# Designing an antibody against a RelE/ParE family toxin

Our target is a type II toxin-antitoxin system RelE/ParE family toxin from Alphaproteobacteria: MTVRFTRRAIDDIARIFTYLDERSPAGAFSVKRALKRTIETIETFPMGGRVSGWKELRERPVSPYPYVVYWAVEGEDVLIIHIRHAARRPPE

We start from this antibody Fv, its heavy chain (HC) and light chain (LC) each numbered sequentially: VH: QVQLQESGPGLVKPSQTLSLSCTVSGGSITSSDYYWSWIRQYPGKGLEWIGYIYYGGTTHYNPSLKSRITISQHTSENQFSLKLNSVTVADTAVYYCARMVEETPANSYFDIWGQGTMVTVSS VL: QSVLTQPPSASGSPGQSVTISCTGTSSDVGSSKYVSWYQHHPGKAPKLIISEVSKRPSGVPDRFSGSKSGNTASLTVSGLQAEDEAEYYCSSAVRIFLWVFGGGTKLTVL

Folding the sequences together gives this model.
């Protein structure tokens, strides 16, 4: 089982943690640990989580934080595609 | 406001390579928020997604055309391009470039399109 | 083969409402959970009129609305006007890294 990231997912991570680190380094650390645990769960149980559109596309929250990880299962590989805030629009 | 404009030759001979460019104005091709796509419309038929490029060079192509397609970005000119090898009459179509927004992997749409350019493949 | 099926044509008189359907017809396409709609006047750029099943982009008149039930998405044009005469296409992501379009519906305003 190999976990890979799209370029979009890498950029999502960078944007999230740049934003959080500027506002609360301790909060950013807590979210980073939760994200790591979430990805480890995905690696262990790749057909877990909720179906997101079609059966091989999955999503799982980064509990207890308002972020969601989206991934696809392709054979024995896991591809992380998106990581985004559950409220996907910023204020105007 | 963002605008897209296709350019390239309107006539290509069978077995040659079709080359098109899309110029983006009013926005940047290097934005991490968008994917840059090619879509075509065959005469009397619907639309077919050809492929896209994401900033940094990542591409994905329609499996039906994958072996013949190259999509590239040209950041200094704010352009992206399509090459389709070994064309036949079946590749005669109006070719559009379009900007794609991906809200989630299952929720995406093409929010800005070019006007299209007709390409005829004929001897 | 993954397909989104639309009626080839639709028509209505000015002021009436017309609904155009878009149905997934295979297991590869049955996951058309999110659908977008495009209006295309020949010779012009296609225009996004509905995203995310029912969301109207800024500048699209509110007489355009979208909905979905099961594997069928619907575009409704109410208060039909002459300028609404166009081709309409639905689209969906049908698996990772693959997008399809419906065959298109030619809307005629009588």
């Amino acid at each position: 089982m190999t976990v890979r990231f799209t370029r979009r997912a890498i950029d999502d991570i960078a944007r999230i943690f740049t934003y959080l680190d500027e506002r609360s380094p301790a909060g950013a650390f807590s979210v980073k640990r939760a994200l790591k645990r979430t990805i480890e769960t995905i690696e262990t149980f790749p057909m877990g989580g909720r179906v997101s559109g079609w059966k091989e596309l999955r999503e799982r929250p980064v509990s207890p934080y308002p972020y969601v990880v989206y991934w696809a299962v392709e054979g024995e590989d896991v591809l992380i595609i998106h990581i985004r805030h559950a409220a996907r629009r910023p204020p105007e | 406001q963002v605008q897209l404009q296709e350019s390239g030759p309107g006539l290509v001979k069978p077995s040659q390579t079709l080359s098109l460019s899309c110029t983006v104005s009013g926005g940047s091709i290097t934005s991490s928020d968008y994917y840059w796509s090619w879509i075509r419309q065959y005469p009397g038929k619907g639309l077919e997604w050809i492929g896209y490029i994401y900033y940094g060079g990542t591409t994905h192509y329609n499996p039906s055309l994958k072996s013949r397609i190259t999509i590239s970005q040209h950041t200094s000119e704010n352009q992206f391009s399509l090459k389709l090898n070994s064309v036949t009459v079946a590749d005669t179509a109006v070719y559009y470039c379009a900007r794609m927004v991906e809200e989630t992997p299952a929720n995406s749409y093409f929010d800005i399109w070019g006007q299209g350019t007709m390409v005829t493949v004929s001897s | 083969q993954s397909v989104l099926t639309q009626p080839p044509s639709a028509s209505g008189s000015p002021g009436q409402s017309v609904t155009i359907s878009c149905t997934g017809t295979s297991s590869d396409v049955g996951s058309s959970k999110y659908v977008s709609w495009y209006q295309h006047h020949p010779g012009k750029a296609p225009k996004l009129i509905i995203s995310e099943v029912s969301k109207r982009p800024s500048g699209v008149p509110d007489r355009f609305s979208g909905s979905k039930s099961g594997n069928t998405a619907s575009l409704t044009v109410s208060g039909l006007q002459a300028e609404d005469e166009a081709e309409y296409y639905c689209s969906s992501a049908v698996r990772i890294f693959l997008w399809v379009f419906g065959g298109g519906t030619k809307l005629t305003v009588l």

The structures and outcomes we discuss come from a prediction model, not from measurement, and real binding may differ.

## Around the target's Trp54 and Ile81

Our first candidate puts leucine in place of HC Ala106 and histidine in place of LC Arg95. It ranks far worse than the starting design. The alanine rests against the target's Trp54, which the arginine only grazes, and after the edits the model cannot place the antibody reliably. Leucine may be too bulky for that spot, but we cannot separate the two edits.

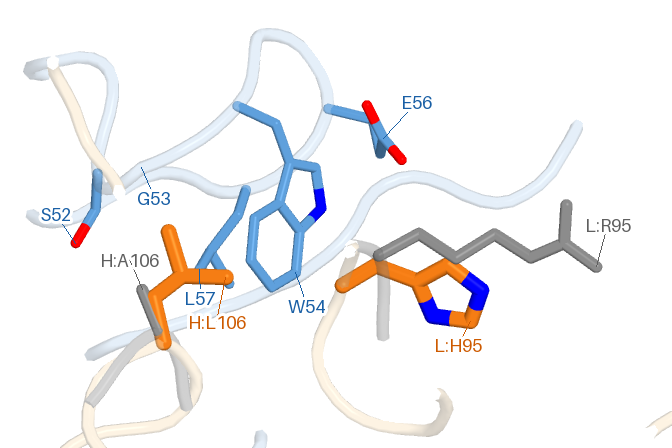
Leucine in place of HC Ala106 and histidine in place of LC Arg95 are overlaid on the earlier pose near target Trp54, with old side chains gray, new ones orange and target residues blue. Throughout, dashed lines are the polar contacts of just the one model drawn; only those that persist from model to model count as bonds in the text.

Next we try tryptophan in place of LC Lys55 and isoleucine in place of LC Arg95. Predicted affinity falls steeply. The lysine sits close to the target's Arg88, so you might expect removing its positive charge to help. Yet no dependable complex emerges, and we have no new contacts to tell us why.

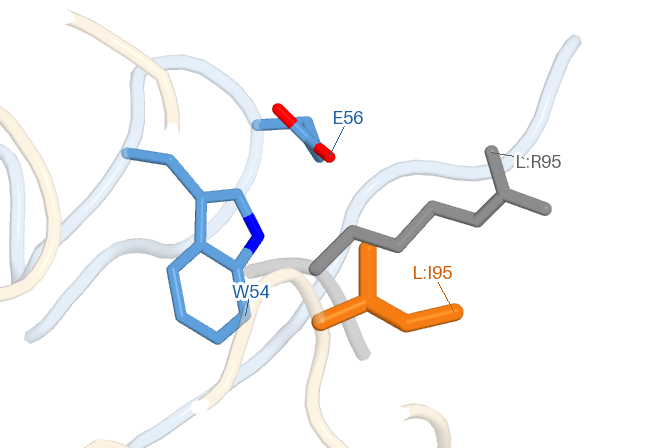
Isoleucine in place of LC Arg95 is overlaid on the earlier pose beside target Trp54 and Glu56.

What about histidine in place of HC Asp33, with threonine in place of LC Ile96? The calculation strongly disfavors the pair. The aspartate brushes target Arg8 and Arg15, the isoleucine lies against target Ile81, and the edited antibody has no trustworthy placement. Losing either an acid near arginines or a hydrophobic contact could be responsible. The starting design remains the current lead.

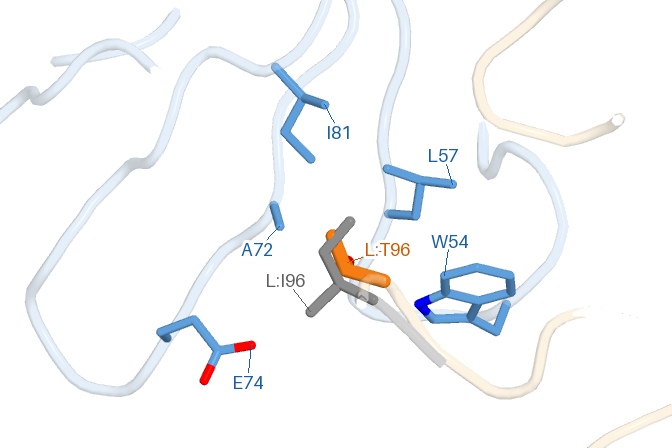
Threonine in place of LC Ile96 is overlaid on the earlier pose near target Trp54, Leu57 and Ile81.

## Beside the target's Arg7 and Arg84

Now take valine in place of HC Thr58 and arginine in place of HC Glu103. This candidate ranks worse. Valine makes fuller contact with target Arg7 than threonine does, and the new arginine keeps the backbone hydrogen bond to target Arg84 while reaching target Pro90. But a salt bridge with Arg84 has become a meeting of two positive charges, which plausibly outweighs the extra packing.

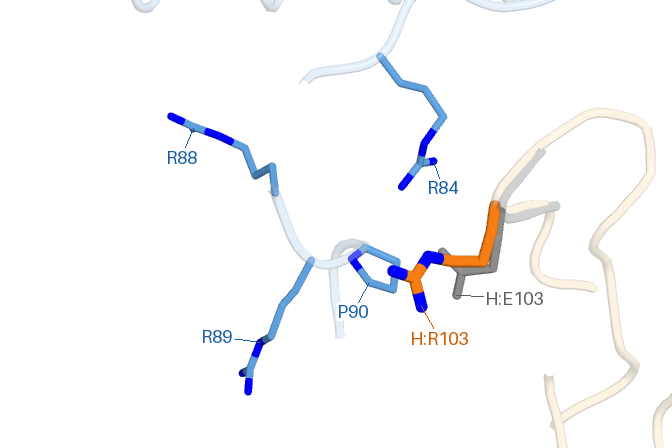
Arginine in place of HC Glu103 is shown with target Arg84, Arg88 and Pro90.

Suppose we put aspartate in place of HC Gly57 and glutamate in place of HC Thr58. Predicted affinity rises. Where threonine only skims target Arg7, glutamate settles against target Thr6 and Arg7 and hydrogen-bonds to the Arg7 backbone. Elsewhere, HC Tyr35 comes to rest on target Arg8. The aspartate has no consistent partner here, though both acids may suit this arginine-bearing helix. We carry both edits forward as the current lead.

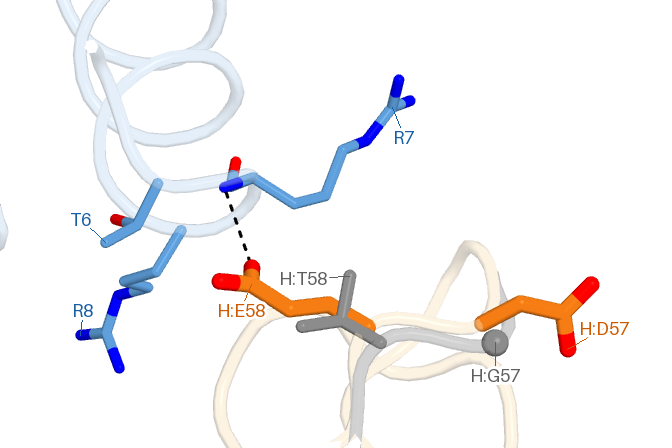
Aspartate in place of HC Gly57 and glutamate in place of HC Thr58 appear with target Thr6, Arg7 and Arg8.

## The CDR3 loops and the hydrophobic patch

On that background, we put glutamate in place of HC Asp33 and glycine in place of HC Ala106. The result is a predicted loss. In the current lead the aspartate forms a salt bridge with target Arg15, whereas the longer glutamate merely grazes target Arg8. Glycine, lacking alanine's methyl group, gives up most of the contact with target Trp54. LC Ser32 also loses its hydrogen bond to the backbone of target Gly53. Either edit could account for the cost.

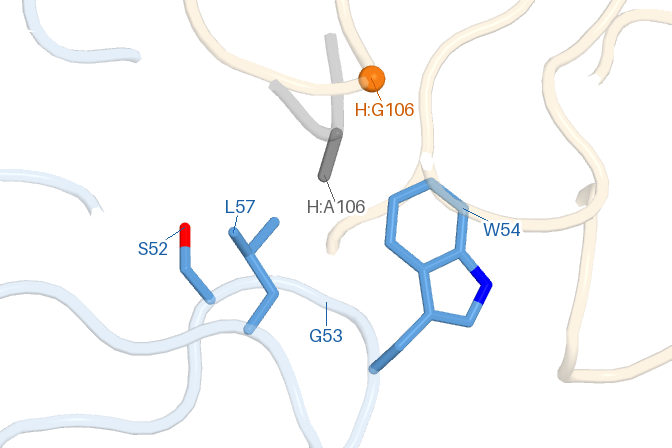
Glycine in place of HC Ala106 is shown with target Gly53, Trp54 and Leu57.

The next candidate has lysine in place of HC Glu103 and isoleucine in place of HC Pro105. It ranks far worse. The glutamate's backbone bonds to target Arg84, and the proline nestles among target Leu57, Tyr70, Ile81 and His82. With both replaced, the model finds no convincing arrangement. Proline may shape the loop as well as cover that surface, and lysine again puts a positive charge where Arg84 could repel it.

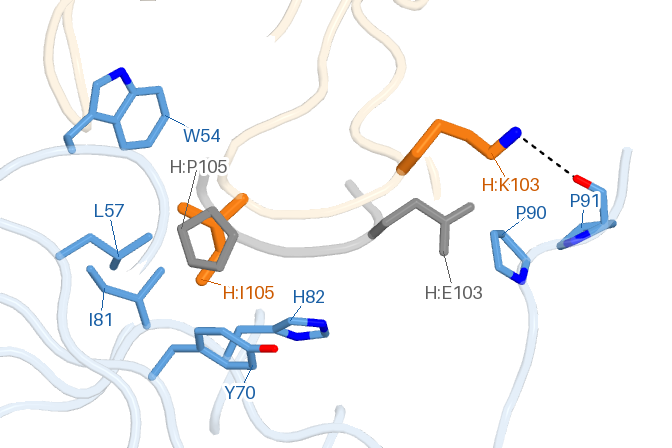
Lysine in place of HC Glu103 and isoleucine in place of HC Pro105 appear with target Leu57, Tyr70, Ile81 and His82.

Here is a single edit, aspartate in place of LC Arg95. The calculation disfavors it. Both side chains make only glancing contact with target Trp54, so the contacts do not explain the result. We can say that arginine is preferred to aspartate here, but not why.

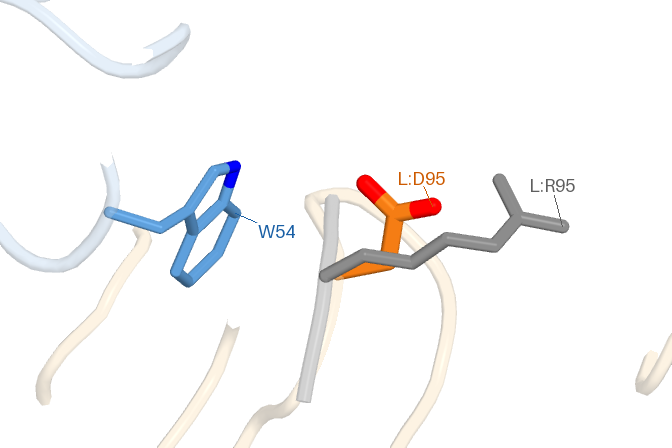
Aspartate in place of LC Arg95 is shown beside target Trp54.

## Facing the target's Asp11 and His82

We turn to arginine in place of HC Tyr55. This candidate ranks better. Tyrosine hardly engages target Arg7 and Asp11, while arginine forms a salt bridge with Asp11. It also comes near the positive charge of Arg7, but the bridge appears to be worth that price. So even on a helix rich in arginines, a well-placed positive charge can find a partner. This edit joins the current lead.

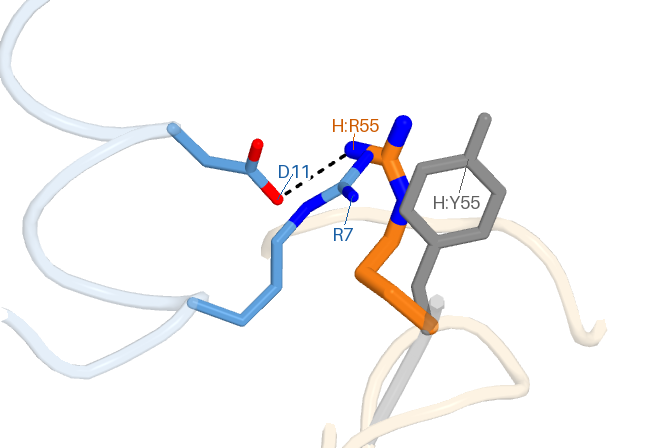
Arginine in place of HC Tyr55 is shown with target Arg7 and Asp11.

Now consider lysine in place of HC Tyr54 and phenylalanine in place of HC Glu102. We get a large predicted loss. This tyrosine lies along target Arg7 and Arg8 and hydrogen-bonds to target Asp11, while the glutamate contacts and hydrogen-bonds to target His82. The edited complex is too uncertain to read. Lysine probably cannot replace both a ring and a hydroxyl, although the phenylalanine may contribute too.

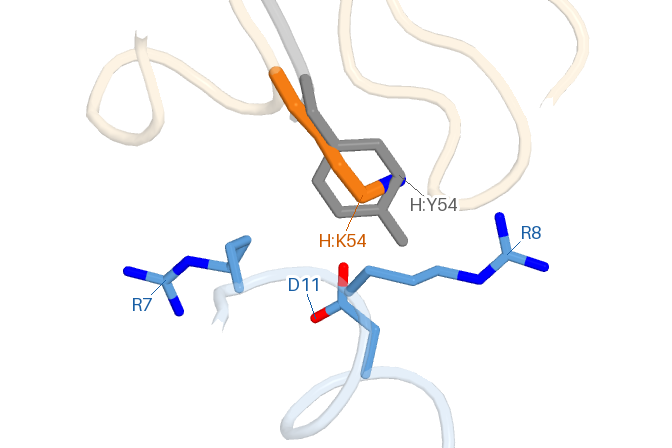
Lysine in place of HC Tyr54 appears with target Arg7, Arg8 and Asp11.

Then comes methionine in place of HC Glu102, with proline in place of LC Ala93. The calculation favors this pair. Methionine gives up the hydrogen bond to target His82 and only brushes that residue and target Arg8 and Ile81. Proline touches target Trp54 less than alanine does. The edited residues' own contacts, then, do not explain the predicted gain.

But look around them. HC Arg55 now presses against target Asp11, and the backbone of HC Glu103 bonds to target His82. HC Glu58 loses its packing against target Arg7 but adds a hydrogen bond to the backbone of target Arg8. Perhaps the loops settle more favorably, though we cannot assign that to either edit. Both go into the current lead.

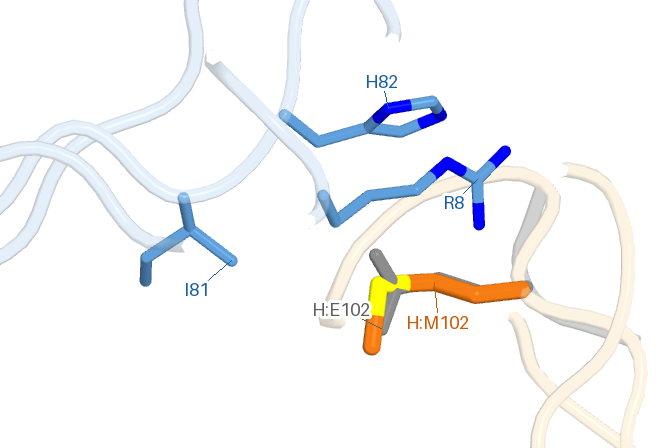
Methionine in place of HC Glu102 is shown with target Arg8, Ile81 and His82.

## CDR-L3 and the target's strands

Let's put glycine in place of LC Val94 and tryptophan in place of LC Ile96. Predicted affinity falls sharply. Glycine, like valine, scarcely meets target Trp54. The visible change is at LC position 96, where isoleucine fits among target Trp54, Leu57, Ala72 and Ile81, but tryptophan lies against target Glu56 and Glu74. The large ring seems not to fit the hydrophobic site, and glycine may also loosen the loop.

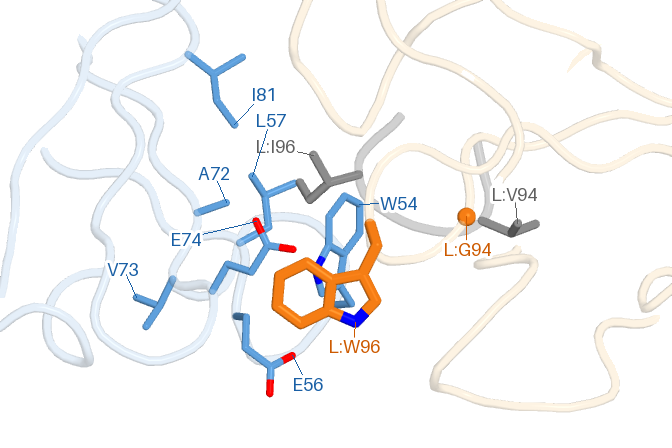
Glycine in place of LC Val94 and tryptophan in place of LC Ile96 appear with target Trp54, Glu56, Glu74 and Ile81.

Another candidate combines glutamate in place of HC Asp33 with histidine in place of LC Phe97. The ranking is essentially unchanged. The salt bridge to target Arg15 goes, as does the hydrogen bond from HC Tyr35 to target Arg8. Phenylalanine covers target Leu79 and Ile81, while histidine just skims Leu79. These contacts appear dispensable here, which hints that glycine at HC position 106 was the costlier edit when it accompanied this same glutamate.

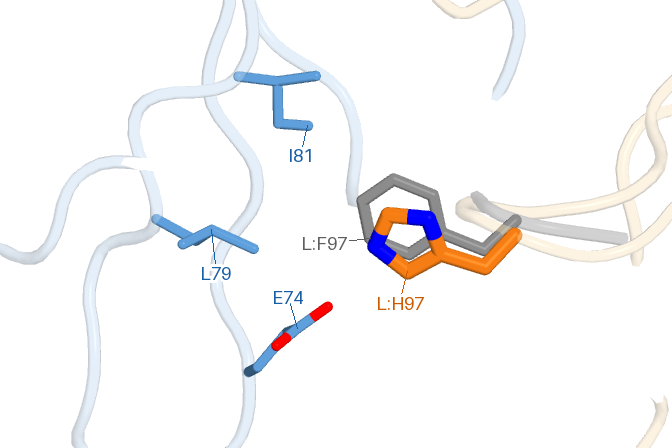
Histidine in place of LC Phe97 is shown with target Glu74, Leu79 and Ile81.

## The target's helix and its Trp54 loop

Next is asparagine in place of HC Ser32 and alanine in place of HC Tyr54. This ranks far worse than the current lead. Asparagine keeps serine's hydrogen bond to target Arg15 and adds packing there and on target Asp11. Alanine, however, retains none of the tyrosine's hold on target Arg7, Arg8 and Asp11. Farther away, LC Ile96 slips off target Trp54 and Leu57. Both candidates lacking this tyrosine fare badly, so it probably anchors the interface, though neither tests it alone.

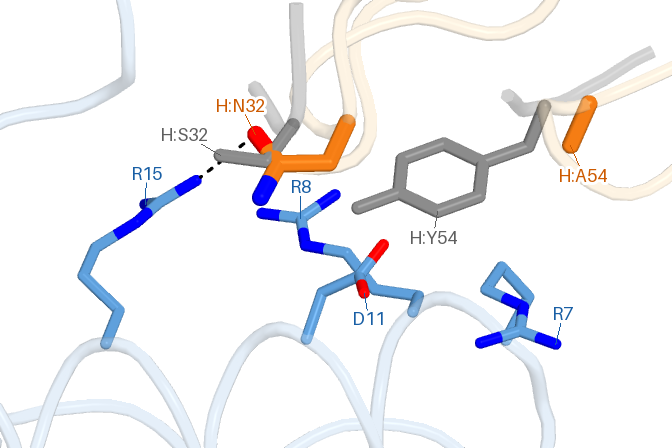
Asparagine in place of HC Ser32 and alanine in place of HC Tyr54 appear with target Arg7, Arg8, Asp11 and Arg15.

What happens with asparagine in place of HC Tyr35 and methionine in place of HC Ala106? The predicted loss is large. Asparagine preserves the hydrogen bond to target Arg8 but not the ring's packing. Methionine extends beyond target Trp54 to target Ser52 and Leu57, yet HC Pro105 loses target Ile81 and LC Phe97 loses target Leu79. A longer side chain may wedge its neighbours away, which would fit the earlier result with leucine.

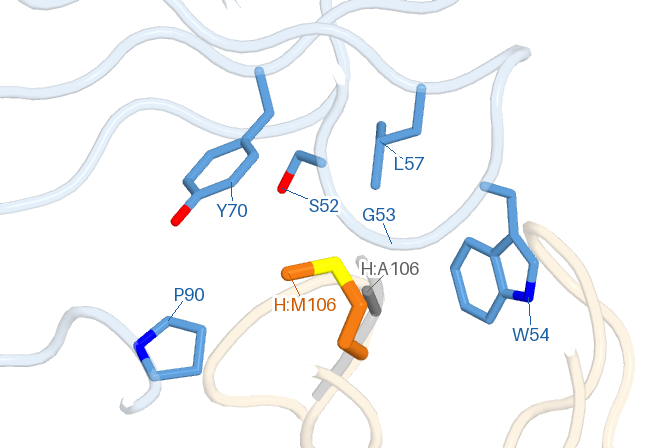
Methionine in place of HC Ala106 is shown with target Ser52, Trp54 and Leu57.

Now we try threonine in place of LC Lys33, on its own. Predicted affinity holds about level. Lysine lies against target Gly53 and Trp54, and threonine keeps only the Trp54 contact. Meanwhile HC Glu103 regains its salt bridge with target Arg84. This light-chain position does not seem to require a long, charged side chain.

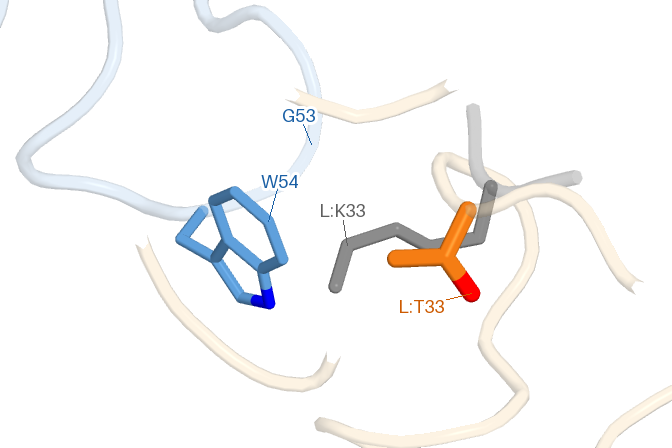
Threonine in place of LC Lys33 appears beside target Gly53 and Trp54.

Take arginine in place of LC Lys33, together with methionine in place of LC Phe97. This ranks about the same as the current lead. Arginine reproduces lysine's contacts with target Gly53 and Trp54, while methionine leaves target Leu79 and only grazes target Ile81. The salt bridge from HC Glu103 to target Arg84 appears here too and may offset the lost packing.

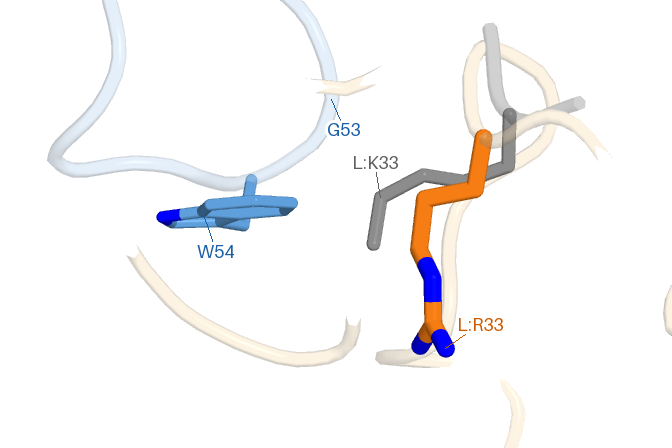
Arginine in place of LC Lys33 is shown with target Gly53 and Trp54.

Consider phenylalanine in place of HC Tyr35 and phenylalanine in place of LC Ile96. Predicted affinity falls. Without its hydroxyl, the heavy-chain ring still rests on target Arg8 but loses the hydrogen bond. The light-chain ring keeps target Trp54 and Ile81 but misses target Leu57 and Ala72, and LC Phe97 comes off Ile81. Despite some new heavy-chain packing elsewhere, a flat ring seems a poorer fit than branched isoleucine, though the missing hydroxyl may also matter.

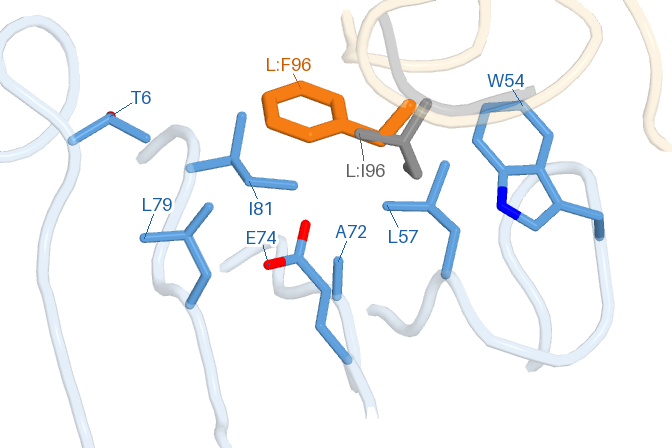
Phenylalanine in place of LC Ile96 appears with target Trp54, Leu57, Ala72 and Ile81.

## The interface as a whole

The best design overall has arginine in place of HC Tyr55, aspartate in place of HC Gly57, glutamate in place of HC Thr58, methionine in place of HC Glu102 and proline in place of LC Ala93. It ranks far better than the starting design, and its interface is predicted with confidence.

Here is its sequence: VH: QVQLQESGPGLVKPSQTLSLSCTVSGGSITSSDYYWSWIRQYPGKGLEWIGYIYRGDETHYNPSLKSRITISQHTSENQFSLKLNSVTVADTAVYYCARMVMETPANSYFDIWGQGTMVTVSS VL: QSVLTQPPSASGSPGQSVTISCTGTSSDVGSSKYVSWYQHHPGKAPKLIISEVSKRPSGVPDRFSGSKSGNTASLTVSGLQAEDEAEYYCSSPVRIFLWVFGGGTKLTVL

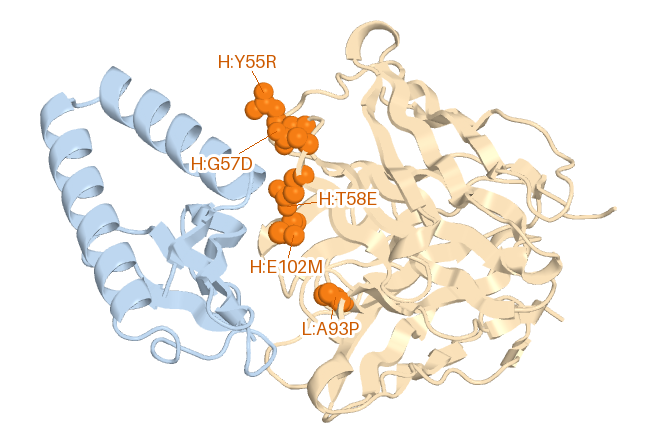
The whole final complex is shown with the target pale blue, the binder pale orange and the side chains that differ from the start as orange spheres.

So what does this target want from a binder? Along its helix, the predictions favor tyrosine at HC position 54, spanning target Arg7, Arg8 and Asp11, and arginine at HC position 55 to pair with Asp11. They also favor the two acids at HC positions 57 and 58, with aspartate resting on target Arg7 and glutamate bonding to the target's backbone.

On the hydrophobic patch around target Trp54, Leu57, Tyr70 and Ile81, they favor compact nonpolar side chains: HC Pro105, HC Ala106 and LC Ile96. Nearby, they favor keeping HC Glu103 and LC Arg95, while LC positions 33 and 97 tolerate the alternatives tried.

The predictions argue against bulk or glycine at HC position 106, an aromatic ring or threonine at LC position 96, a positive charge facing target Arg84, and removal of HC Tyr54. Those warnings are inferred from paired edits, but they point the same way: the calculation favors preserving the close fit on the hydrophobic patch and adding well-placed charged groups along the helix.